# Side-chain swaps in a nanobody directed at a PhyH-family dioxygenase

The target was an ectoine hydroxylase-related dioxygenase of the phytanoyl-CoA dioxygenase (PhyH) family.

Target sequence: MTTRTADEPTSTAAEPADQARLDQLADDYRRNGFVLIPGLLTAEEAASYRQTSHDLLARLNRPDDPTWASASEVSMGQATSLKHLHDAQFYDAAYSRLLTDPRFTKVAAAVLGTPNVQLHHTKLFVKPPENGSPFPLHQDHPFFPHTHNRVAAAIFHFDDAPEEKGCVRVIPGSHADGPREHDPTGSFHLPDVPFDDAIPQPAKAGDVLFFSCLTVHGSGVNVSDEARTTWLVQFRDPADPPLTDAHNHSLGQGMMLTGIDPTGRQAAR

Starting nanobody, numbered sequentially along the chain: QLQLVESGGGLVQAGGSMRLSCAASRNIIIFDMGWHRQAPGKQRELVAKIGGAITWYADSVKGRFTISRDNTKNTVYLQMNSLKVEDTAVYYCAAYYPYIREDYWGQGTQVTVSS

Predicted starting complex, target first:
């Protein structure tokens, strides 16, 4: 029978069983280019972030706000729309608390293979009901390329995201082929990759999907009668040099989420 | 809502350089930006496009033209080097809202390359 003393410091270090779990997640990520973490947030937490997100978008619904957009277009023969907000963490502290939450940062460190995790940027997305806009198949790499590709995304689900809500789709293992050339027609996308080659990744509220900057991914139209609310967090190894300055230091970049920045470089906002 | 105004065009000798600018009436961080051109008797063609750090160039201009953006100035640039007579065209700035096909166009600026 073993008890811990009241003087033990609070630690972010993983327990042995938790470290084994994190090691397995990192292995799955390395092999497949993605990993889905069920229930990283509780259902109650996800519902709270959903409500906060919708309230924030309603409060900031101003056409002249440079970080806010709401629009419709014809896509694949259908009118579609999308609401999003860049860097929600500048508008509500709830997002900042989540960015540094050890449930997230331990997985982020494990998938990158480093104790040092730095924020690149965030995007809050709402796919409205009935006509929520799709995302064509692409890799993130060419938008903010890095020397060693130690850049990844985490999609926090604040709603259930079944296939009919236009859930994320990935091509498992697609990260292994490295960066690919994108076609500029419409949104930048991979030509000659059939959309149906990407496998749906349905998720429950509270699940978080991690994927590599090289993983081919996209999503379909939200044809359901409910919104799909997701929060995208792009994060990086601060020691991995960006290949260009363009957009590599987009708004919100530079916050350390866990560990230290060994380079000492100040990120531009 | 978004207005785009090109500048920097004019007459230049073959082998010369020129920089086009495109001033936007509002912040462009959420847009992909591009340059198109239309030569006499030809269809308008995409010359260069930029989204985030991703760039694309038509084969006819690769290695000679560079697209860039300065979001703090709401401005997009096209640096054109080693100009050829075949580059003579009206050059148009365009803004594309990704994920939604909503395009905005400037009125164009003439570039004339003389031999």

Every structure and binding effect described here was predicted by computation, and none was measured.

## 1. A53Q+E102Y

The variant A53Q+E102Y was predicted to be severely damaging relative to the starting design. Binder Ala53, in CDR2, had rested against target Phe143 and shared a backbone hydrogen bond with it, while Glu102 in CDR3 only grazed target Glu73. The variant could not be placed reliably on the target. Glutamine may have crowded the backbone pairing, but the two swaps were not separated.

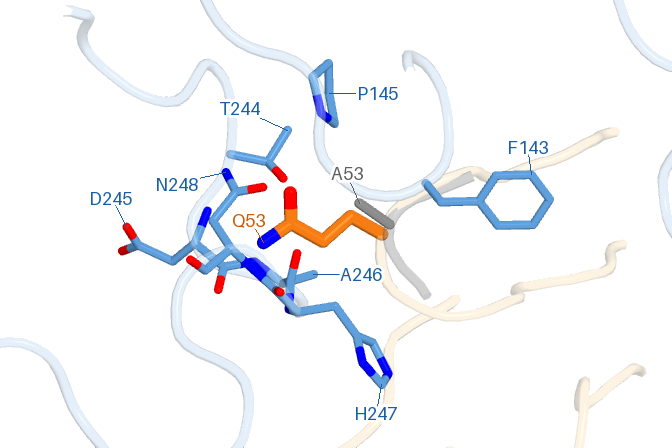
A53Q overlaid on the earlier pose near target Phe143 and Pro145, with the old side chain gray, the new one orange and target residues blue. Dashes in these pictures mark polar contacts in a single prediction; the description keeps to bonds found in a majority of the models.

## 2. I50L+Y97L

Together, I50L+Y97L were predicted to be tolerated, without a gain, and were not kept. Either side chain at CDR2 position 50 only brushed target Phe188. In CDR3, leucine gave up the hydrogen bond from Tyr97 to target His84 for a marginal contact with target Ser70, suggesting that this bond was dispensable.

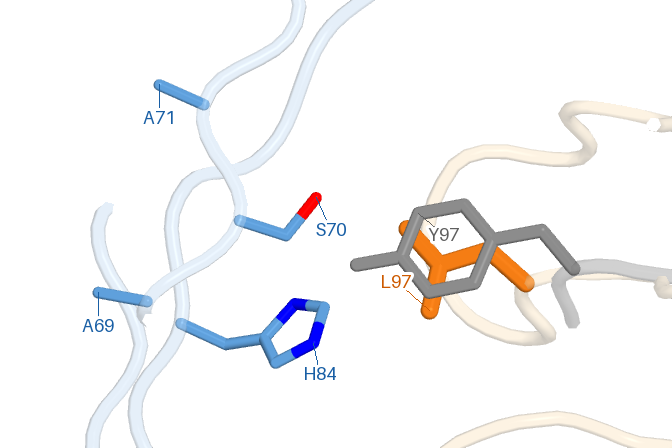
Y97L beside target Ser70 and His84.

## 3. I30R

The CDR1 swap I30R was predicted to be harmless, leaving the starting design in place. Isoleucine had lain loosely near target Pro66, His84 and His86, whereas arginine settled against His86. Binder Arg26 also gained a hydrogen bond to the backbone of target Asp64, and binder Phe31 met target Pro66. These added contacts brought no evident benefit.

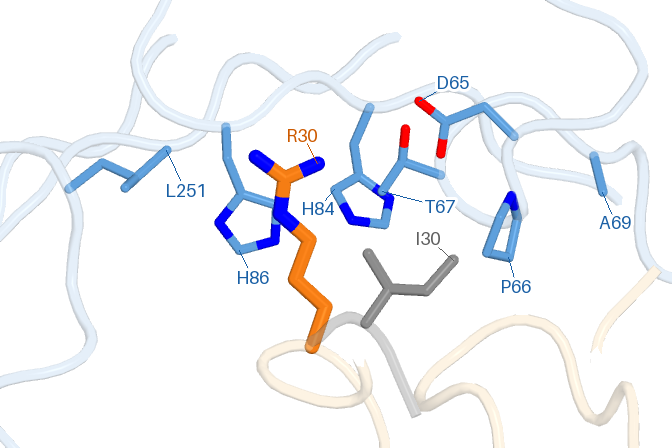
I30R among target Pro66, His84 and His86.

## 4. I100V

Shortening a CDR3 side chain with I100V was predicted to be tolerated, and the swap was not carried forward. Isoleucine had contacted target Ala71, Ser72 and Ser81; valine retained only Ser72, while binder Ala53 picked up target Pro145. The extra carbon of isoleucine apparently mattered little against these small residues.

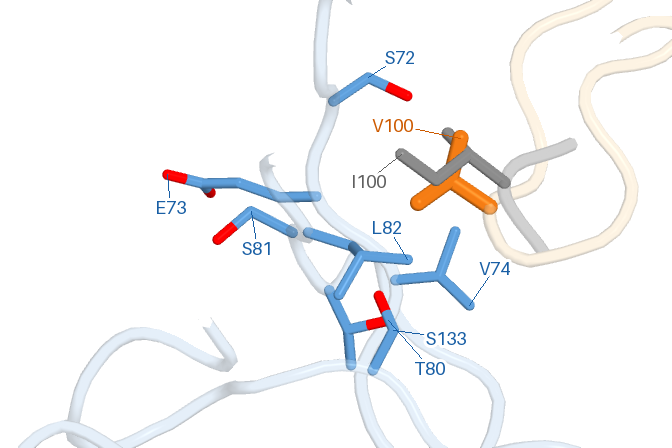
I100V near target Ser72 and Ser81.

## 5. D32E+I54L

The pair D32E+I54L was predicted to be advantageous and gave the best design so far. In CDR1, Asp32 had lain against target Phe188. Glutamate kept that contact, reached target Ser187 and hydrogen-bonded to the Phe188 backbone. In CDR2, Leu54 preserved isoleucine's backbone bond to target Pro142 and its contacts with target Pro142, Phe143, His182 and Phe188. The longer reach of glutamate offered a plausible explanation, although neither swap was tested alone.

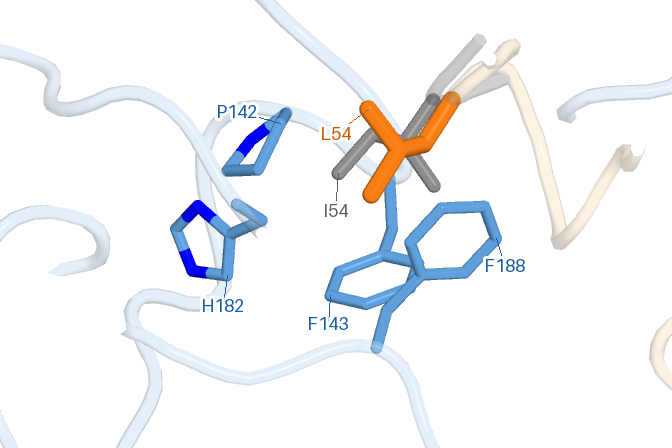
I54L against target Pro142, Phe143, His182 and Phe188.

## 6. G52L

On this new background, G52L was predicted to be very harmful. Binder Gly52 had made only glancing contact with target Phe143 and His247, and with leucine no dependable binding arrangement emerged. This part of CDR2 may have lacked room for a side chain, or needed backbone angles that glycine adopts most easily.

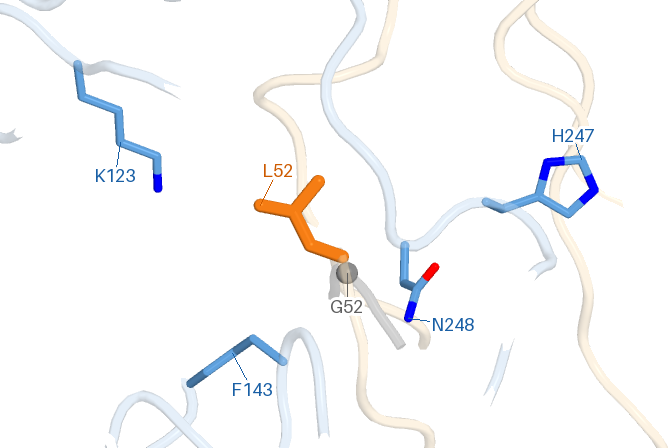
G52L overlaid on the earlier pose near target Phe143 and His247.

## 7. E32Y+G52R

Combining E32Y+G52R was predicted to be strongly damaging. The swaps removed both the binder carboxylate that bonded to the backbone of target Phe188 and the glycine near target Phe143, and the modelled complex became uncertain. Given the G52L result, losing glycine could have sufficed, so the effect of tyrosine remained unknown.

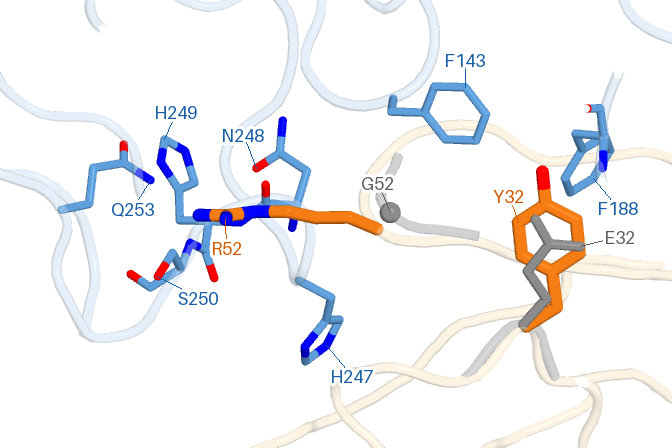
E32Y+G52R overlaid on the earlier pose, with target Phe143, Phe188 and His247.

## 8. G51V+I100Q

The variant G51V+I100Q was predicted to be highly harmful. Binder Gly51 had skimmed target Phe143 and Phe188, and binder Ile100 had contacted target Ser72. No trustworthy placement was obtained for their replacements. A branched valine could have distorted CDR2, but a cost from polar glutamine in CDR3 could not be excluded.

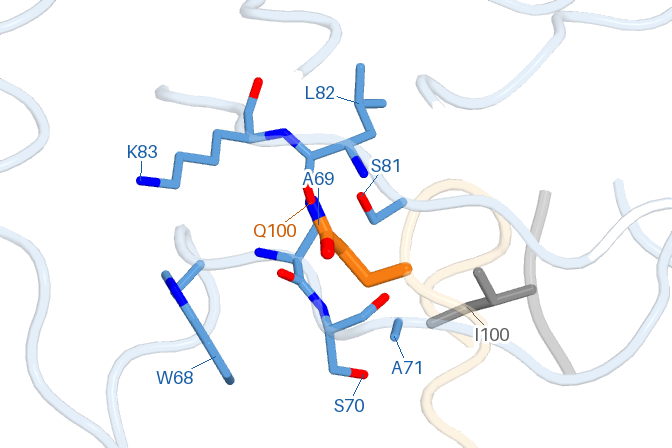
I100Q overlaid on the earlier pose near target Ala71 and Ser81.

## 9. L54P+Y99F

Introduced together, L54P+Y99F were predicted to be severely damaging. Binder Leu54 had paired its backbone with target Pro142. Tyr99 in CDR3 had lain against target Leu82, Phe135 and Pro136, its backbone bonding to target Ser187. Proline lacks an amide hydrogen and could have disrupted the CDR2 pairing, whereas phenylalanine removed only a hydroxyl. With no reliable complex and neither swap isolated, this remained an inference.

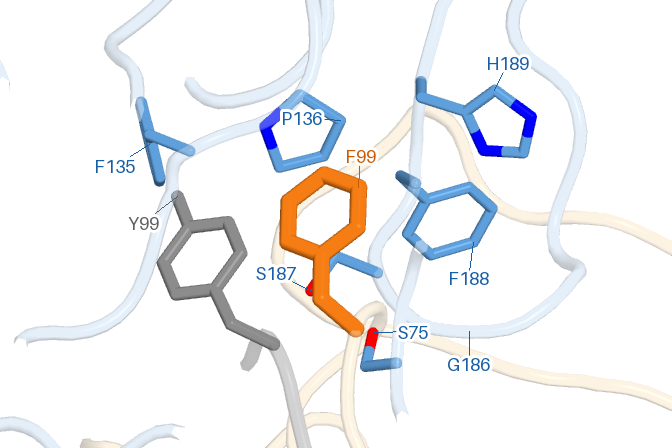
Y99F overlaid on the earlier pose near target Phe135, Pro136 and Ser187.

## 10. I30D

The single swap I30D was predicted to be helpful and joined D32E+I54L in the best design so far. Binder Ile30 had by now rested against target His84. Aspartate instead contacted and hydrogen-bonded to target His86, and formed a salt bridge with target Lys123. Because arginine had also reached His86 without benefit, the complementary negative charge seemed the likeliest source of the gain.

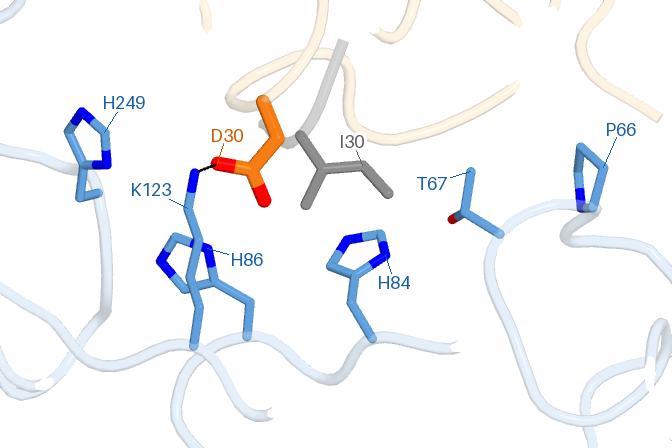
I30D with target His84, His86 and Lys123.

## 11. A53M

Enlarging binder residue 53 through A53M was predicted to be harmful, so alanine stayed. Methionine retained the backbone bond to target Phe143 and the contact with target Thr244, but exchanged target Pro145 for Ala246. A new hydrogen bond from binder Tyr99 to target Lys123 did not compensate. A small residue appeared to fit better, consistent with the earlier variant containing glutamine here.

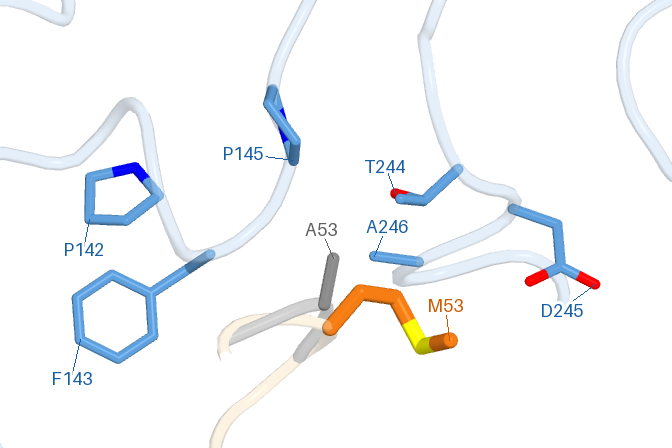
A53M among target Phe143, Pro145, Thr244 and Ala246.

## 12. K49L+Y97F

The combination K49L+Y97F was predicted to be very damaging. Lys49 in CDR2 had hydrogen-bonded to the backbones of target Pro184 and Gly186 while lying against target Pro184 and Phe188. Binder Tyr97 had contacted target Thr67 and bonded to target His84. Neither new side chain could make those bonds, and the variant's position on the target was unresolved. Since position 97 had accepted leucine, the loss of lysine was the more probable cause.

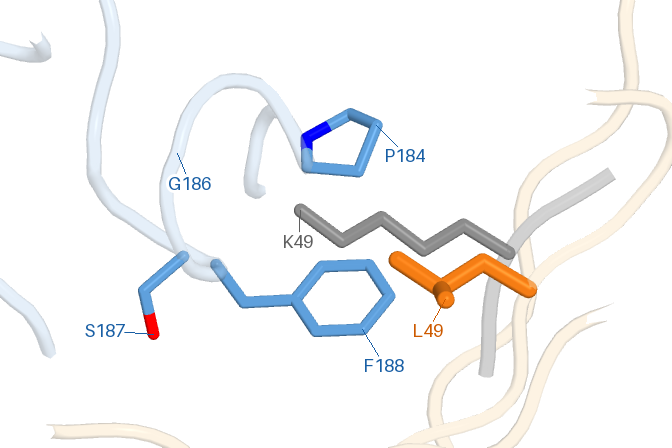
K49L beside target Pro184, Gly186 and Phe188.

## 13. Y97D+Y104H

The CDR3 swaps Y97D+Y104H were predicted to be advantageous, and both entered the best design so far. Binder Tyr97 had engaged target Thr67 and His84, and binder Tyr104 had touched target Pro66, yet neither replacement held a persistent contact. Instead, binder Tyr99 gained contact with target His84 and a hydrogen bond to target Lys123, and framework Thr72 met target His249. The nanobody may have settled more favorably, but contacts at the swapped positions did not explain the gain.

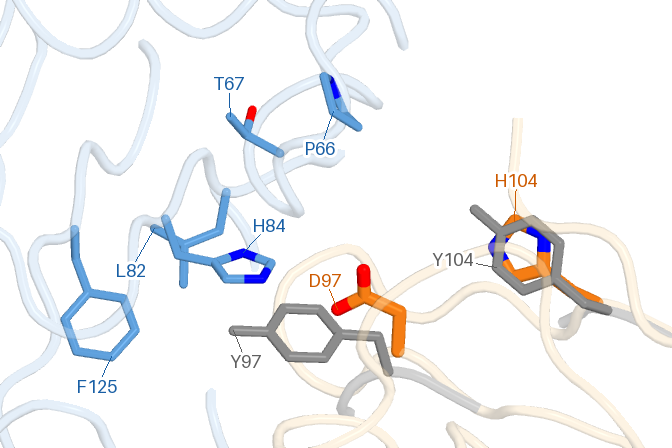
Y97D+Y104H near target Pro66, Thr67 and His84.

## 14. K49M

Made alone, K49M was predicted to be severely harmful and was not kept. Methionine preserved the nonpolar contacts with target Pro184 and Phe188 but lost the hydrogen bonds to the backbones of target Pro184 and Gly186. An added bond from binder Glu32 to target Ser187 did not offset this. As methionine resembles lysine in size, the result pointed to the ammonium group as the important feature, in agreement with the leucine variant.

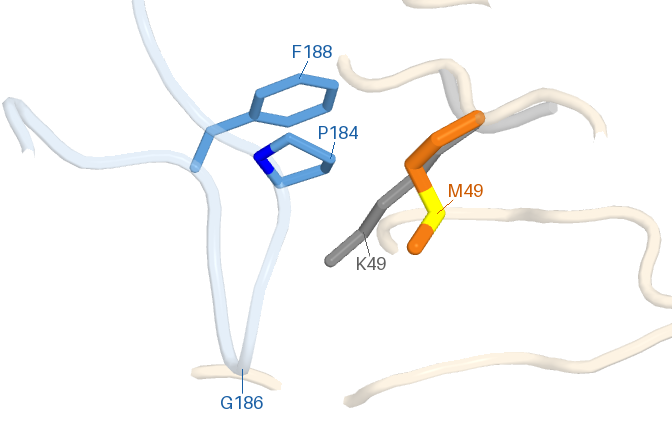
K49M beside target Pro184, Gly186 and Phe188.

## The resulting design and the target's preferences

The best design overall carried I30D+D32E+I54L+Y97D+Y104H, a combination predicted to be strongly advantageous over the start.

Final sequence: QLQLVESGGGLVQAGGSMRLSCAASRNIIDFEMGWHRQAPGKQRELVAKIGGALTWYADSVKGRFTISRDNTKNTVYLQMNSLKVEDTAVYYCAAYDPYIREDHWGQGTQVTVSS

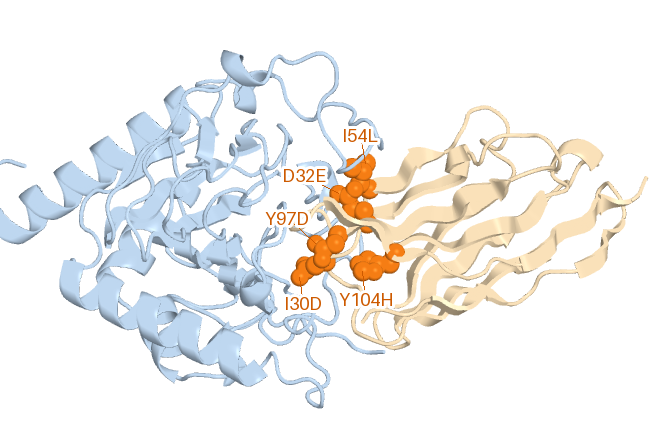
The whole final complex, with the target pale blue, the binder pale orange and side chains that differ from the start as orange spheres.

The predictions favored an interface anchored by CDR2. Binder Lys49 donated hydrogen bonds to the target backbone at Pro184 and Gly186, while a small Ala53 and an aliphatic Leu54 paired with the backbones of target Phe143 and Pro142. In CDR1 they favored acidic side chains: Asp30 facing target Lys123, and Glu32, introduced alongside Leu54, reaching the backbone of target Phe188. Binder Trp56 covered target Pro184 and Phe188, and binder Tyr99 lay against target Leu82, His84, Phe125 and Phe135, although the need for these aromatic residues was not tested separately. Binder positions 97 and 104 did not require tyrosine.

The changes to avoid, according to the predictions, were a nonpolar replacement for binder Lys49 and added bulk at positions 52 or 53. Valine at 51 and proline at 54 were also suspect, though only on the evidence of paired swaps.